# Recognizing a Bacterial Ig Domain with a Nanobody

A surface built from β-strands and loops asks a binder to do several things at once: cover nonpolar side chains, pair with backbone groups and accommodate charges. The site considered here, on a bacterial Ig domain-containing protein, combines phenylalanine, valine, leucine and isoleucine with both acidic and basic neighbours. All structures and binding outcomes below are computed predictions, not measurements.

Target sequence: MPFFRAALIALLTLAGSYTLFETHAVLVGPELVIDSPQNGTTTADGFVAVTGHVARVVAFSIDGKTILPDKNGSFSETLVLPRGGSILTLRAADRFGHTVTKSRTIFAR

Starting nanobody (VHH): EVQLVESGGGLVQAGGSLRLFCAASGFTISSYYTAWLRQAPGKRREWVALIYTDGGTGYADSVKDRFTISRDNAKNTVSLQMNSLKPEDTAIYFCARVESRFFDLWGQGTQVTVSS

Predicted structure:
Amino acid sequence: MPFFRAALIALLTLAGSYTLFETHAVLVGPELVIDSPQNGTTTADGFVAVTGHVARVVAFSIDGKTILPDKNGSFSETLVLPRGGSILTLRAADRFGHTVTKSRTIFAR
Amino acid sequence: EVQLVESGGGLVQAGGSLRLFCAASGFTISSYYTAWLRQAPGKRREWVALIYTDGGTGYADSVKDRFTISRDNAKNTVSLQMNSLKPEDTAIYFCARVESRFFDLWGQGTQVTVSS
């Protein structure tokens, strides 16, 4: 009786902890933070550094190209923009299919 | 089949000049933006110069007025004229092709060493 109750309690505790962890992850969603560029930035040379970090993601892309963040979730990419206005679109998705999309408007002289 | 090959690197004294070449094979170089980048020992790779398909150019502040990027469509090459060289310009220089805002093709690099 004591051994079976202890095993059942341990199993239910592990299952409960896993469920709470998964529920938290679903509710929080993916995180995408863009450190650069700022919206409305002007570049004189055509190059732009796209930096920031992600959390809780299984997919991350810049303008549709898949980007692999580092082990801390940080990304740093150098892009080359055509002259005039450009919109950069960053998209991140978690394992539950939730997505976050952020855009930056850049002007290259 | 598609490749970029850099050449023209070497040892030069400070204040000197050097011309790098980037030869494209398997594609028409004038159909793409082309960039020069460099990587010094212990430092991150940094962009240097850019030439657009229409011939417009862009330069990093550190090389503006000293370096000139140009394209020879007949030879299918891009070149980088480097004048007034400084020891800080010592690096491996790469040319790269741009596709859809990203670098998609790299050369092997050519070493430039500027001695004081």

Residues are numbered sequentially along each chain, without an antibody numbering scheme.

In the starting model, the binder's CDR3 loop lays Val98, Arg101, Phe102 and Phe103 against the target's strands. Binder Ala35, Trp47 and Leu50 meet target Phe47, while binder Tyr33, Tyr52 and Asp54 face the target loop containing Pro82 and Arg83. Each variant is made from, and compared with, the baseline, meaning the best design so far. Changes carry forward only when a variant improves on it.

## CDR3 and CDR1 around target Val80

As for phenylalanine 103 to serine, the binder is predicted to bind far worse. The CDR3 ring rests against target Phe47, Thr78 and Val80, and with serine no reliable complex emerges. A small polar side chain probably cannot cover this largely nonpolar patch.

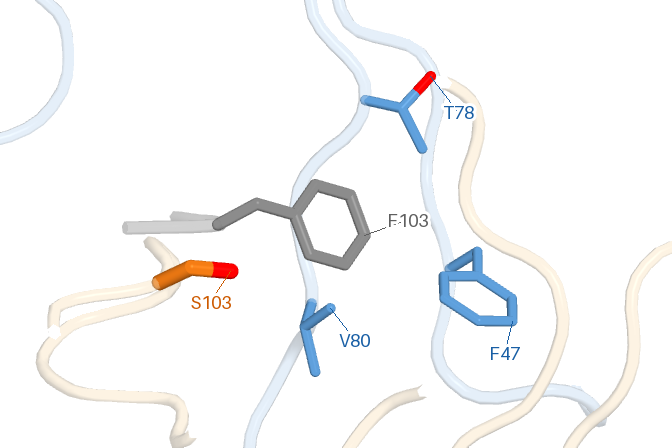
Phenylalanine 103 to serine, with the old side chain in gray, the new in orange, and target Phe47, Thr78 and Val80 in blue. Dashes in these pictures mark polar contacts in a single prediction; the description keeps to bonds found in a majority of the models.

Introducing tyrosine 59 to phenylalanine, arginine 101 to leucine and phenylalanine 102 to methionine is expected to lower binding sharply. In the baseline, Arg101 forms a salt bridge with target Asp63 and lies along target Leu79, Leu81 and Leu88. Phe102 contacts target Ile62, Lys65, Ile67 and Leu79, whereas Tyr59 only grazes target Asp45. The variant cannot be placed with confidence, and the two CDR3 changes are the likelier causes.

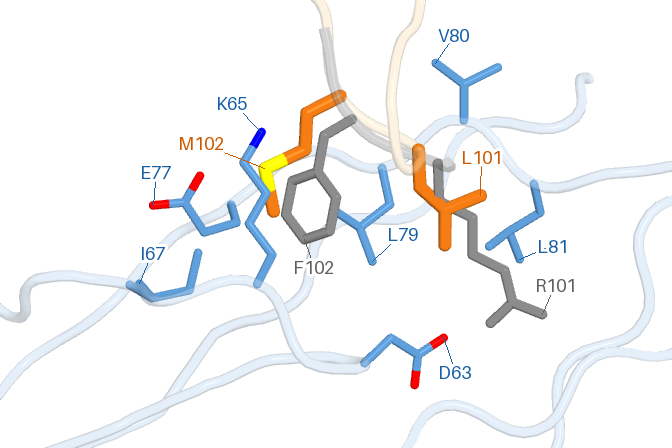
Arginine 101 to leucine and phenylalanine 102 to methionine, with target Asp63, Lys65, Ile67 and Leu79.

Tyrosine 33 to lysine, alanine 35 to valine and phenylalanine 103 to asparagine together give a large predicted regression. Tyr33 and Ala35 of CDR1 originally touch target Pro82 and Phe47, respectively, but the variant has no dependable binding geometry. Losing the ring at 103 could be enough, although these changes are not separated.

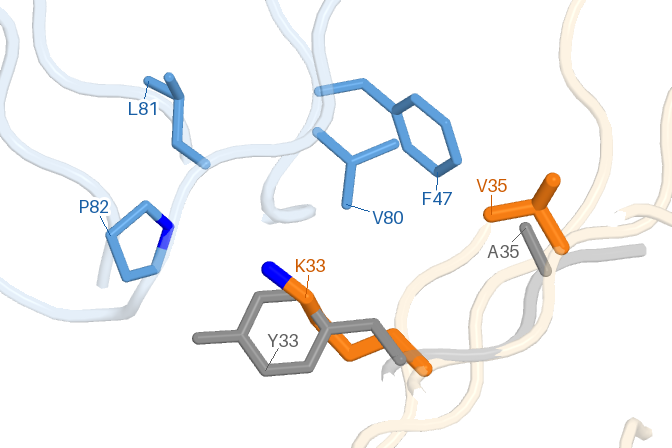
Tyrosine 33 to lysine and alanine 35 to valine, with target Phe47, Val80 and Pro82.

## The target loop at Arg83 and its surroundings

With tyrosine 33 to serine and tyrosine 52 to isoleucine, modelled binding ends up far worse. Both rings lean on target Pro82, and Tyr52 also hydrogen-bonds to the backbone of target Leu81. Removing both plausibly leaves this loop poorly held, and the binder's position becomes uncertain.

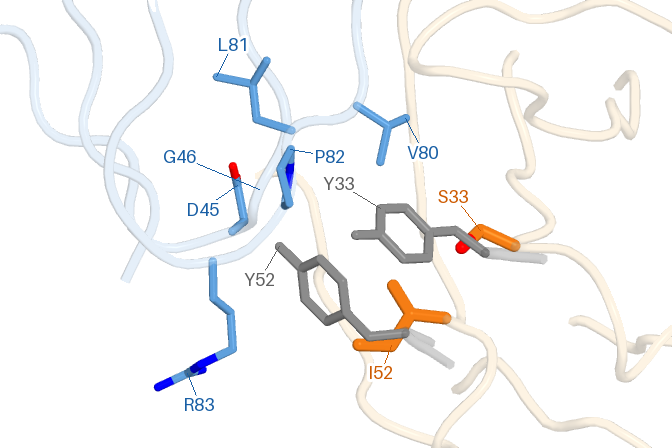
Tyrosine 52 to isoleucine and tyrosine 33 to serine, with target Leu81, Pro82 and Arg83.

Introducing tyrosine 52 to arginine is predicted to raise binding, and this variant becomes the baseline. The CDR2 residue gives up its contacts with target Leu81 and Pro82 and hydrogen-bonds to the backbone of target Asp45. It still lies against target Arg83, so the new bond may outweigh the repulsion between like charges. Elsewhere, Tyr33 gains contact with target Val80, and Leu50 loses contact with target Gly46.

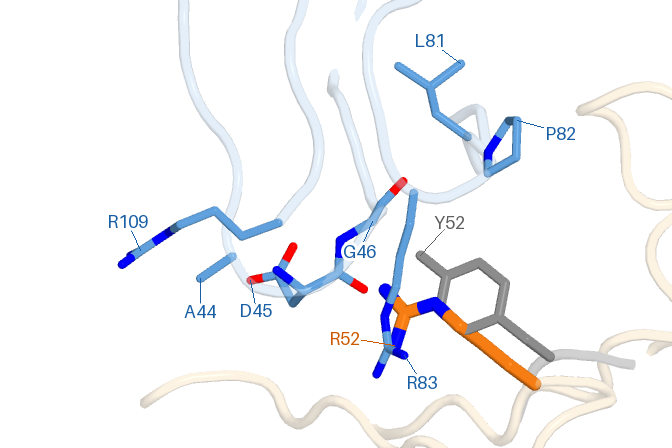
Tyrosine 52 to arginine, with target Asp45, Leu81, Pro82 and Arg83.

Tyrosine 33 to tryptophan, glycine 56 to lysine and arginine 101 to tyrosine amount to a steep computed decline. No trustworthy complex is available to explain it. The changes enlarge a ring beside target Val80 and Pro82, add positive charge near target Arg83 and remove the partner of target Asp63, any of which might contribute.

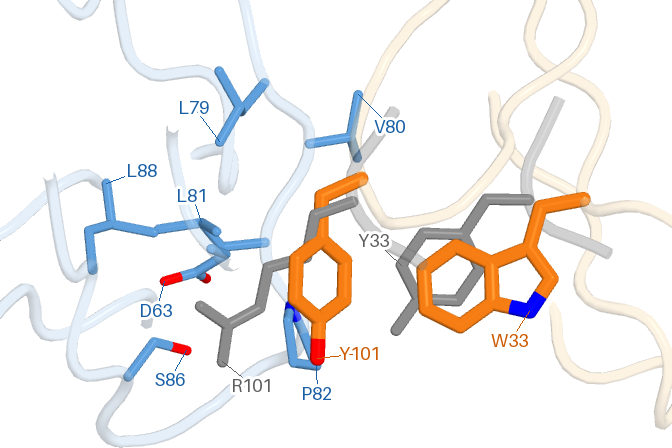
Arginine 101 to tyrosine and tyrosine 33 to tryptophan, with target Asp63, Val80 and Pro82.

As for glycine 56 to serine, the binder is expected to bind about as well as before, so glycine stays. Serine hydrogen-bonds to target Arg83, which glycine scarcely reaches. Such a bond may earn little because it replaces bonds to water.

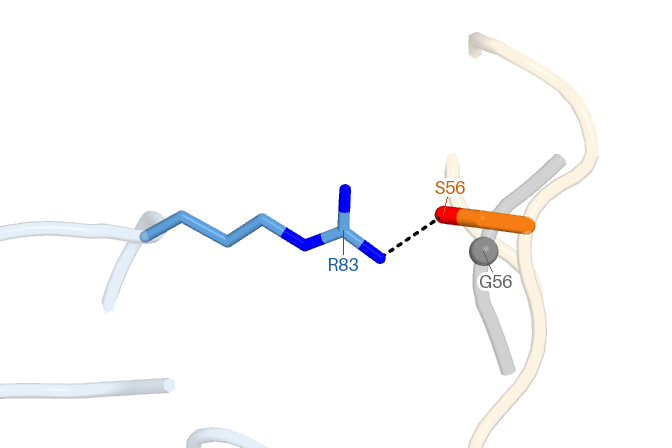
Glycine 56 to serine, with target Arg83.

Introducing glycine 56 to arginine and phenylalanine 102 to asparagine greatly lowers predicted binding and leaves the docking unresolved. The pair removes a ring from target Ile62, Lys65 and Leu79 and adds a cation near target Arg83. Lost packing and repulsion are both plausible causes.

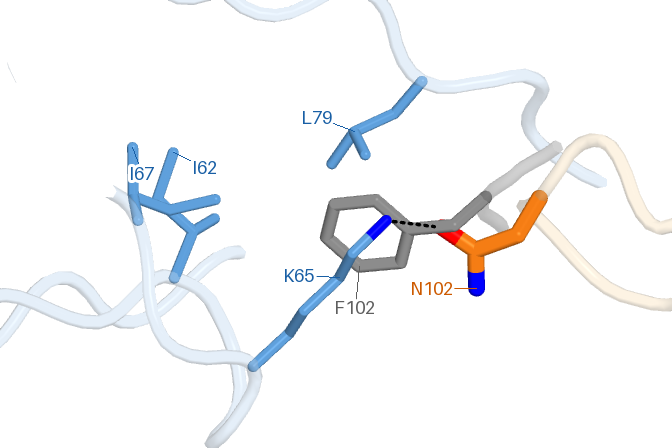
Phenylalanine 102 to asparagine, with target Ile62, Lys65, Ile67 and Leu79.

Tyrosine 33 to serine with glycine 58 to histidine is a predicted improvement, and both changes enter the baseline. Ser33 gives up the tyrosine's contacts with target Val80 and Pro82, His58 settles against target Asp45, and Arg52 gains a hydrogen bond to the backbone of target Leu81. Neither change can take sole credit, but the ring at 33 is evidently dispensable in this setting.

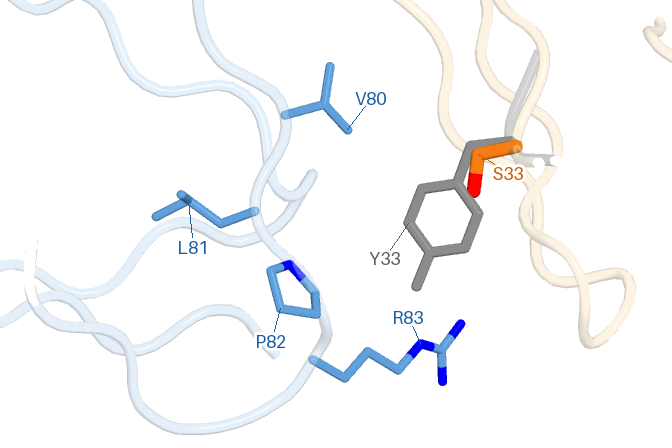
Tyrosine 33 to serine, with target Val80, Leu81, Pro82 and Arg83.

## The surfaces beside target Asp45 and Asp63

With histidine 58 to glutamine, phenylalanine 102 to tryptophan and phenylalanine 103 to tryptophan, computed binding ends up far worse. Gln58 hydrogen-bonds to the backbone of target Ala44 and Asp45, Trp102 adds target Ile67 and Glu77 to its contacts, and Trp103 reaches target Phe47 and the backbone of target Thr78. These richer contacts do not explain the loss.

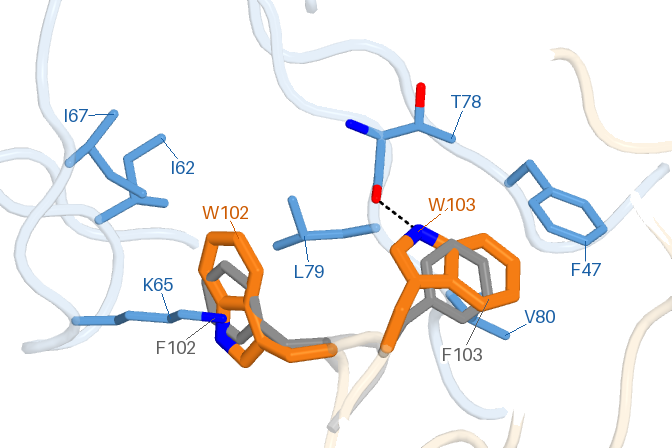
Phenylalanines 102 and 103 to tryptophan, with target Phe47, Ile62, Ile67, Thr78 and Val80.

Introducing arginine 101 to tyrosine is predicted to leave binding about intact, and the baseline stands. Tyrosine forfeits the salt bridge to target Asp63 and a hydrogen bond to the backbone of target Ile87. It keeps the contacts with the target leucines and the backbone-to-backbone bond with target Val80, and adds target Pro82. Packing apparently can substitute for charge here.

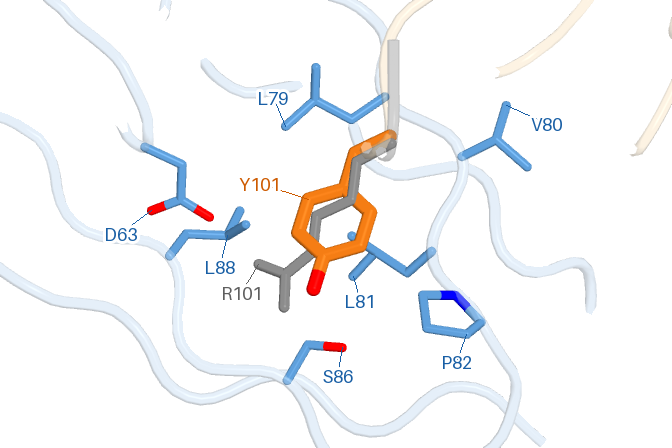
Arginine 101 to tyrosine, with target Asp63, Leu79, Leu81, Pro82 and Leu88.

Arginine 52 to asparagine with arginine 101 to glycine is a major predicted setback, with no convincing fit to the target. Glycine has no side chain to cover the target leucines, and asparagine may be too short to reach the backbone of target Leu81.

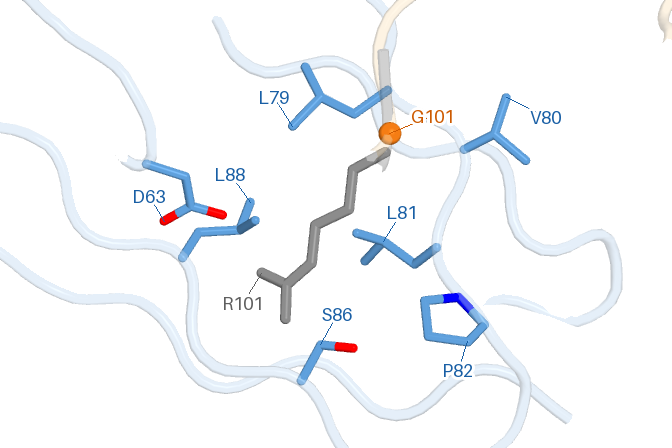
Arginine 101 to glycine, with target Asp63, Leu79, Leu81 and Leu88.

As for arginine 52 to isoleucine and aspartate 54 to tyrosine, the binder is modelled as binding far worse, in no well-defined orientation. The isoleucine side chain cannot hydrogen-bond to target Leu81, and tyrosine cannot replace the salt bridge from Asp54 to target Arg83. Either loss could loosen CDR2.

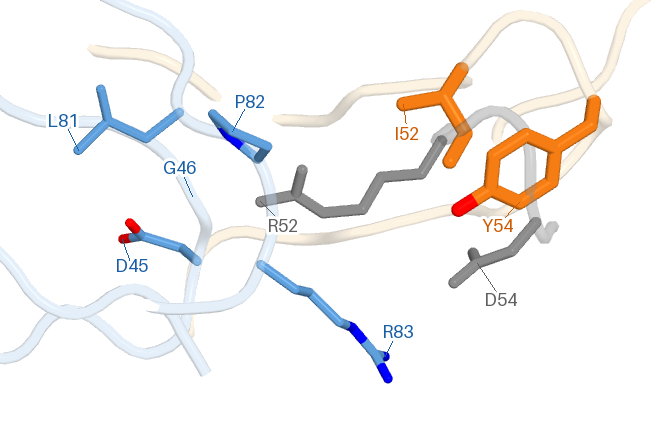
Arginine 52 to isoleucine and aspartate 54 to tyrosine, with target Asp45, Leu81 and Arg83.

Introducing isoleucine 29 to valine, threonine 57 to isoleucine and arginine 101 to lysine raises predicted binding, and all three carry forward. Lys101 preserves the links to target Asp63, Val80 and the leucines, while exchanging the bond to target Ile87 for contact with target Pro82. Positions 29 and 57 make no lasting contact before or after, but they could influence loop shape, so the gain belongs to the set.

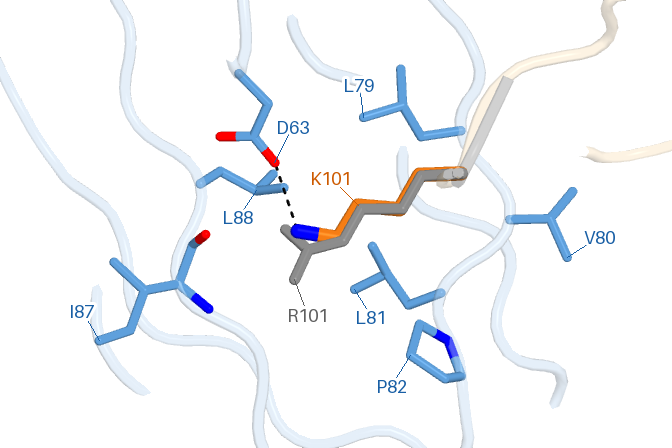
Arginine 101 to lysine, with target Asp63, Val80, Pro82 and Ile87.

## CDR2 between target Asp45 and Arg83

Arginine 52 to tyrosine, histidine 58 to asparagine and lysine 101 to arginine produce a large computed regression. Tyr52 and Arg101 resume their starting contacts, and Asn58 takes over hydrogen bonding to the backbone of target Asp45. The unchanged Asp54 loses its salt bridge to target Arg83, an indirect effect that may contribute.

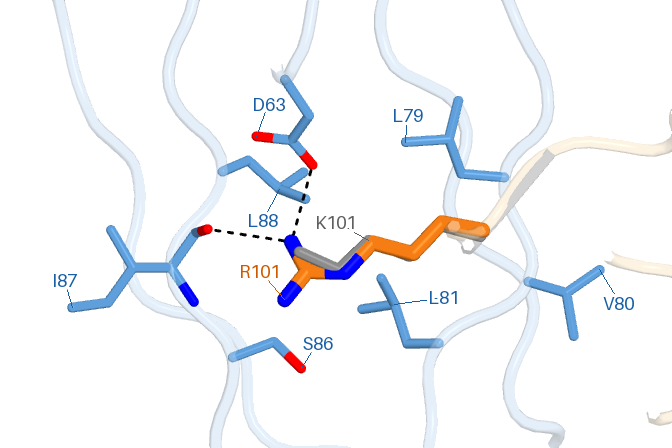
Lysine 101 to arginine, with target Asp63, Val80, Ile87 and Leu88.

With histidine 58 to leucine and valine 98 to glycine, expected binding ends up far worse, and the model finds no secure placement. Leucine offers a purely nonpolar group where histidine meets target Asp45. Glycine removes the side chain touching target Val80 and may also make CDR3 more flexible.

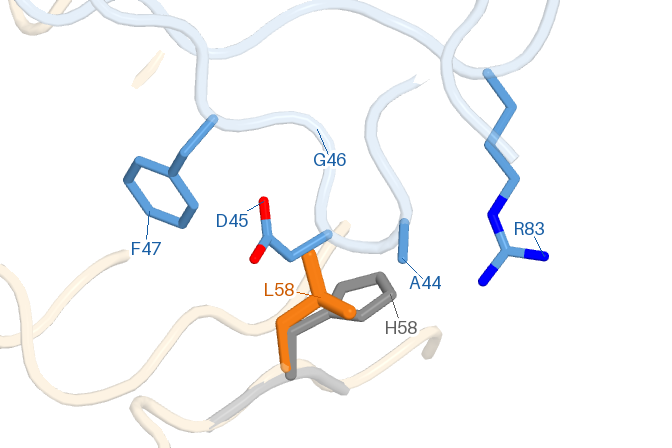
Histidine 58 to leucine, laid onto the baseline's pose, with target Ala44, Asp45 and Phe47.

Introducing aspartate 54 to asparagine, glycine 56 to glutamate and phenylalanine 102 to serine is predicted to lower binding greatly. Glu56 takes over the salt bridge to target Arg83 as Asn54 disengages. Ser102 retains only target Lys65, and Lys101 also loses target Leu79. The relocated ion pair seemingly cannot offset the uncovered nonpolar surface.

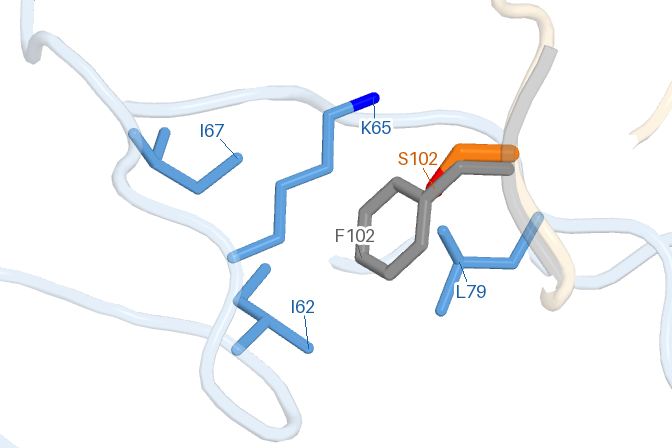
Phenylalanine 102 to serine, with target Ile62, Lys65, Ile67 and Leu79.

Glycine 56 to tyrosine is a predicted step down from the baseline. The ring lies against target Arg83 and Phe103 regains target Phe47, but the salt bridge from Asp54 disappears. The added packing appears to be worth less than the ion pair.

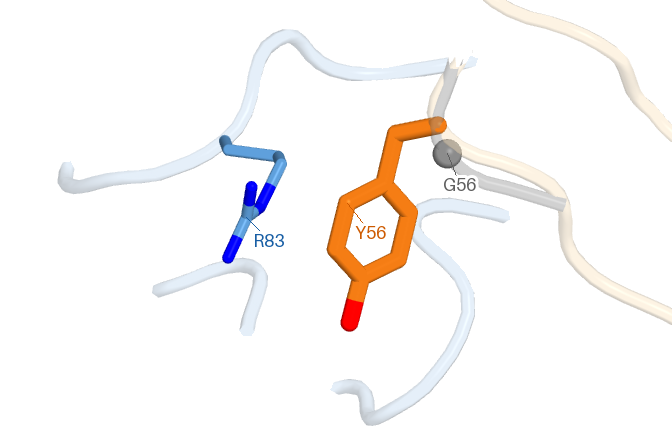
Glycine 56 to tyrosine, with target Arg83.

As for arginine 52 to glutamine and glycine 56 to glutamine, the binder is computed to bind far worse. Gln52 keeps the bond to target Leu81 but loses target Asp45 and Arg83, and Lys101 slips off target Pro82. New hydrogen bonds from Gln56 to target Arg83 and the backbone of target Arg109 apparently do not compensate.

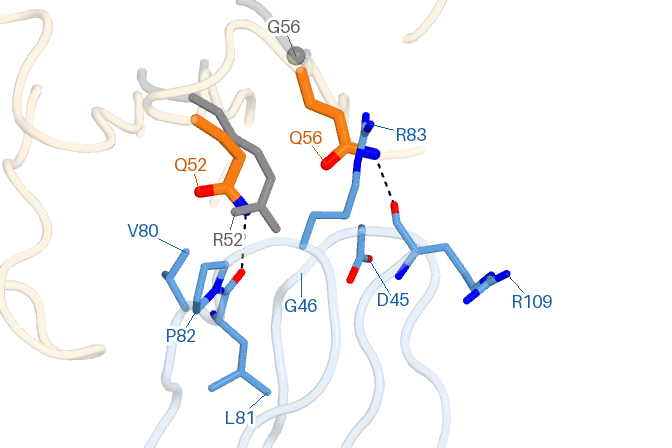
Arginine 52 to glutamine and glycine 56 to glutamine, with target Asp45, Leu81, Arg83 and Arg109.

## The interface as a whole

The best design carries Val29, Ser33, Arg52, Ile57, His58 and Lys101. It is predicted to bind far better than the starting nanobody, and its interface is modelled with confidence.

Final sequence: EVQLVESGGGLVQAGGSLRLFCAASGFTVSSYSTAWLRQAPGKRREWVALIRTDGGIHYADSVKDRFTISRDNAKNTVSLQMNSLKPEDTAIYFCARVESKFFDLWGQGTQVTVSS

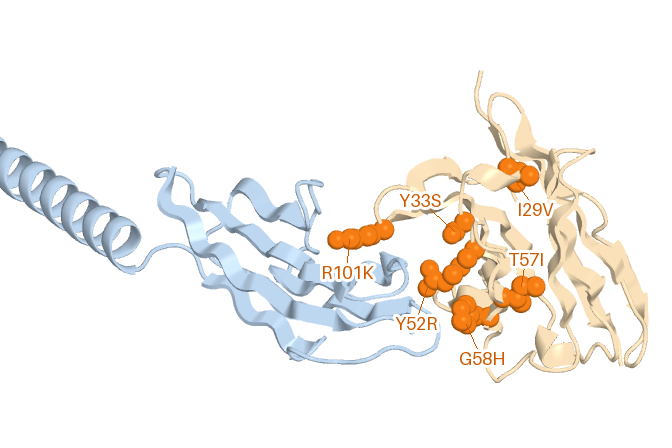
The final complex, with the target in pale blue, the binder in pale orange and the side chains that differ from the start as orange spheres.

The predictions favor nonpolar cover for the target's strands. Binder Trp47, Leu50, Val98 and Phe103 supply it around target Phe47 and Val80, and Phe102 supplies it at target Ile62 and Leu79. Position 101 suits a side chain large enough to lie along the target leucines while its backbone pairs with target Val80. Lysine and arginine also engage target Asp63, though tyrosine does about as well as arginine without that charge.

In CDR2, the predictions favor a long hydrogen-bond donor, Arg52, spanning the backbones of target Asp45 and Leu81. It is accompanied by an acidic Asp54 facing target Arg83, a small residue at 56 and His58 against target Asp45.

They argue against serine at 103 and tyrosine at 56, each tested alone. On the less direct evidence of combined changes, they also discourage replacing Phe102, enlarging both CDR3 rings, shortening Arg52 or placing glycine at 98 or 101. Additional contacts on this target do not by themselves improve predicted binding.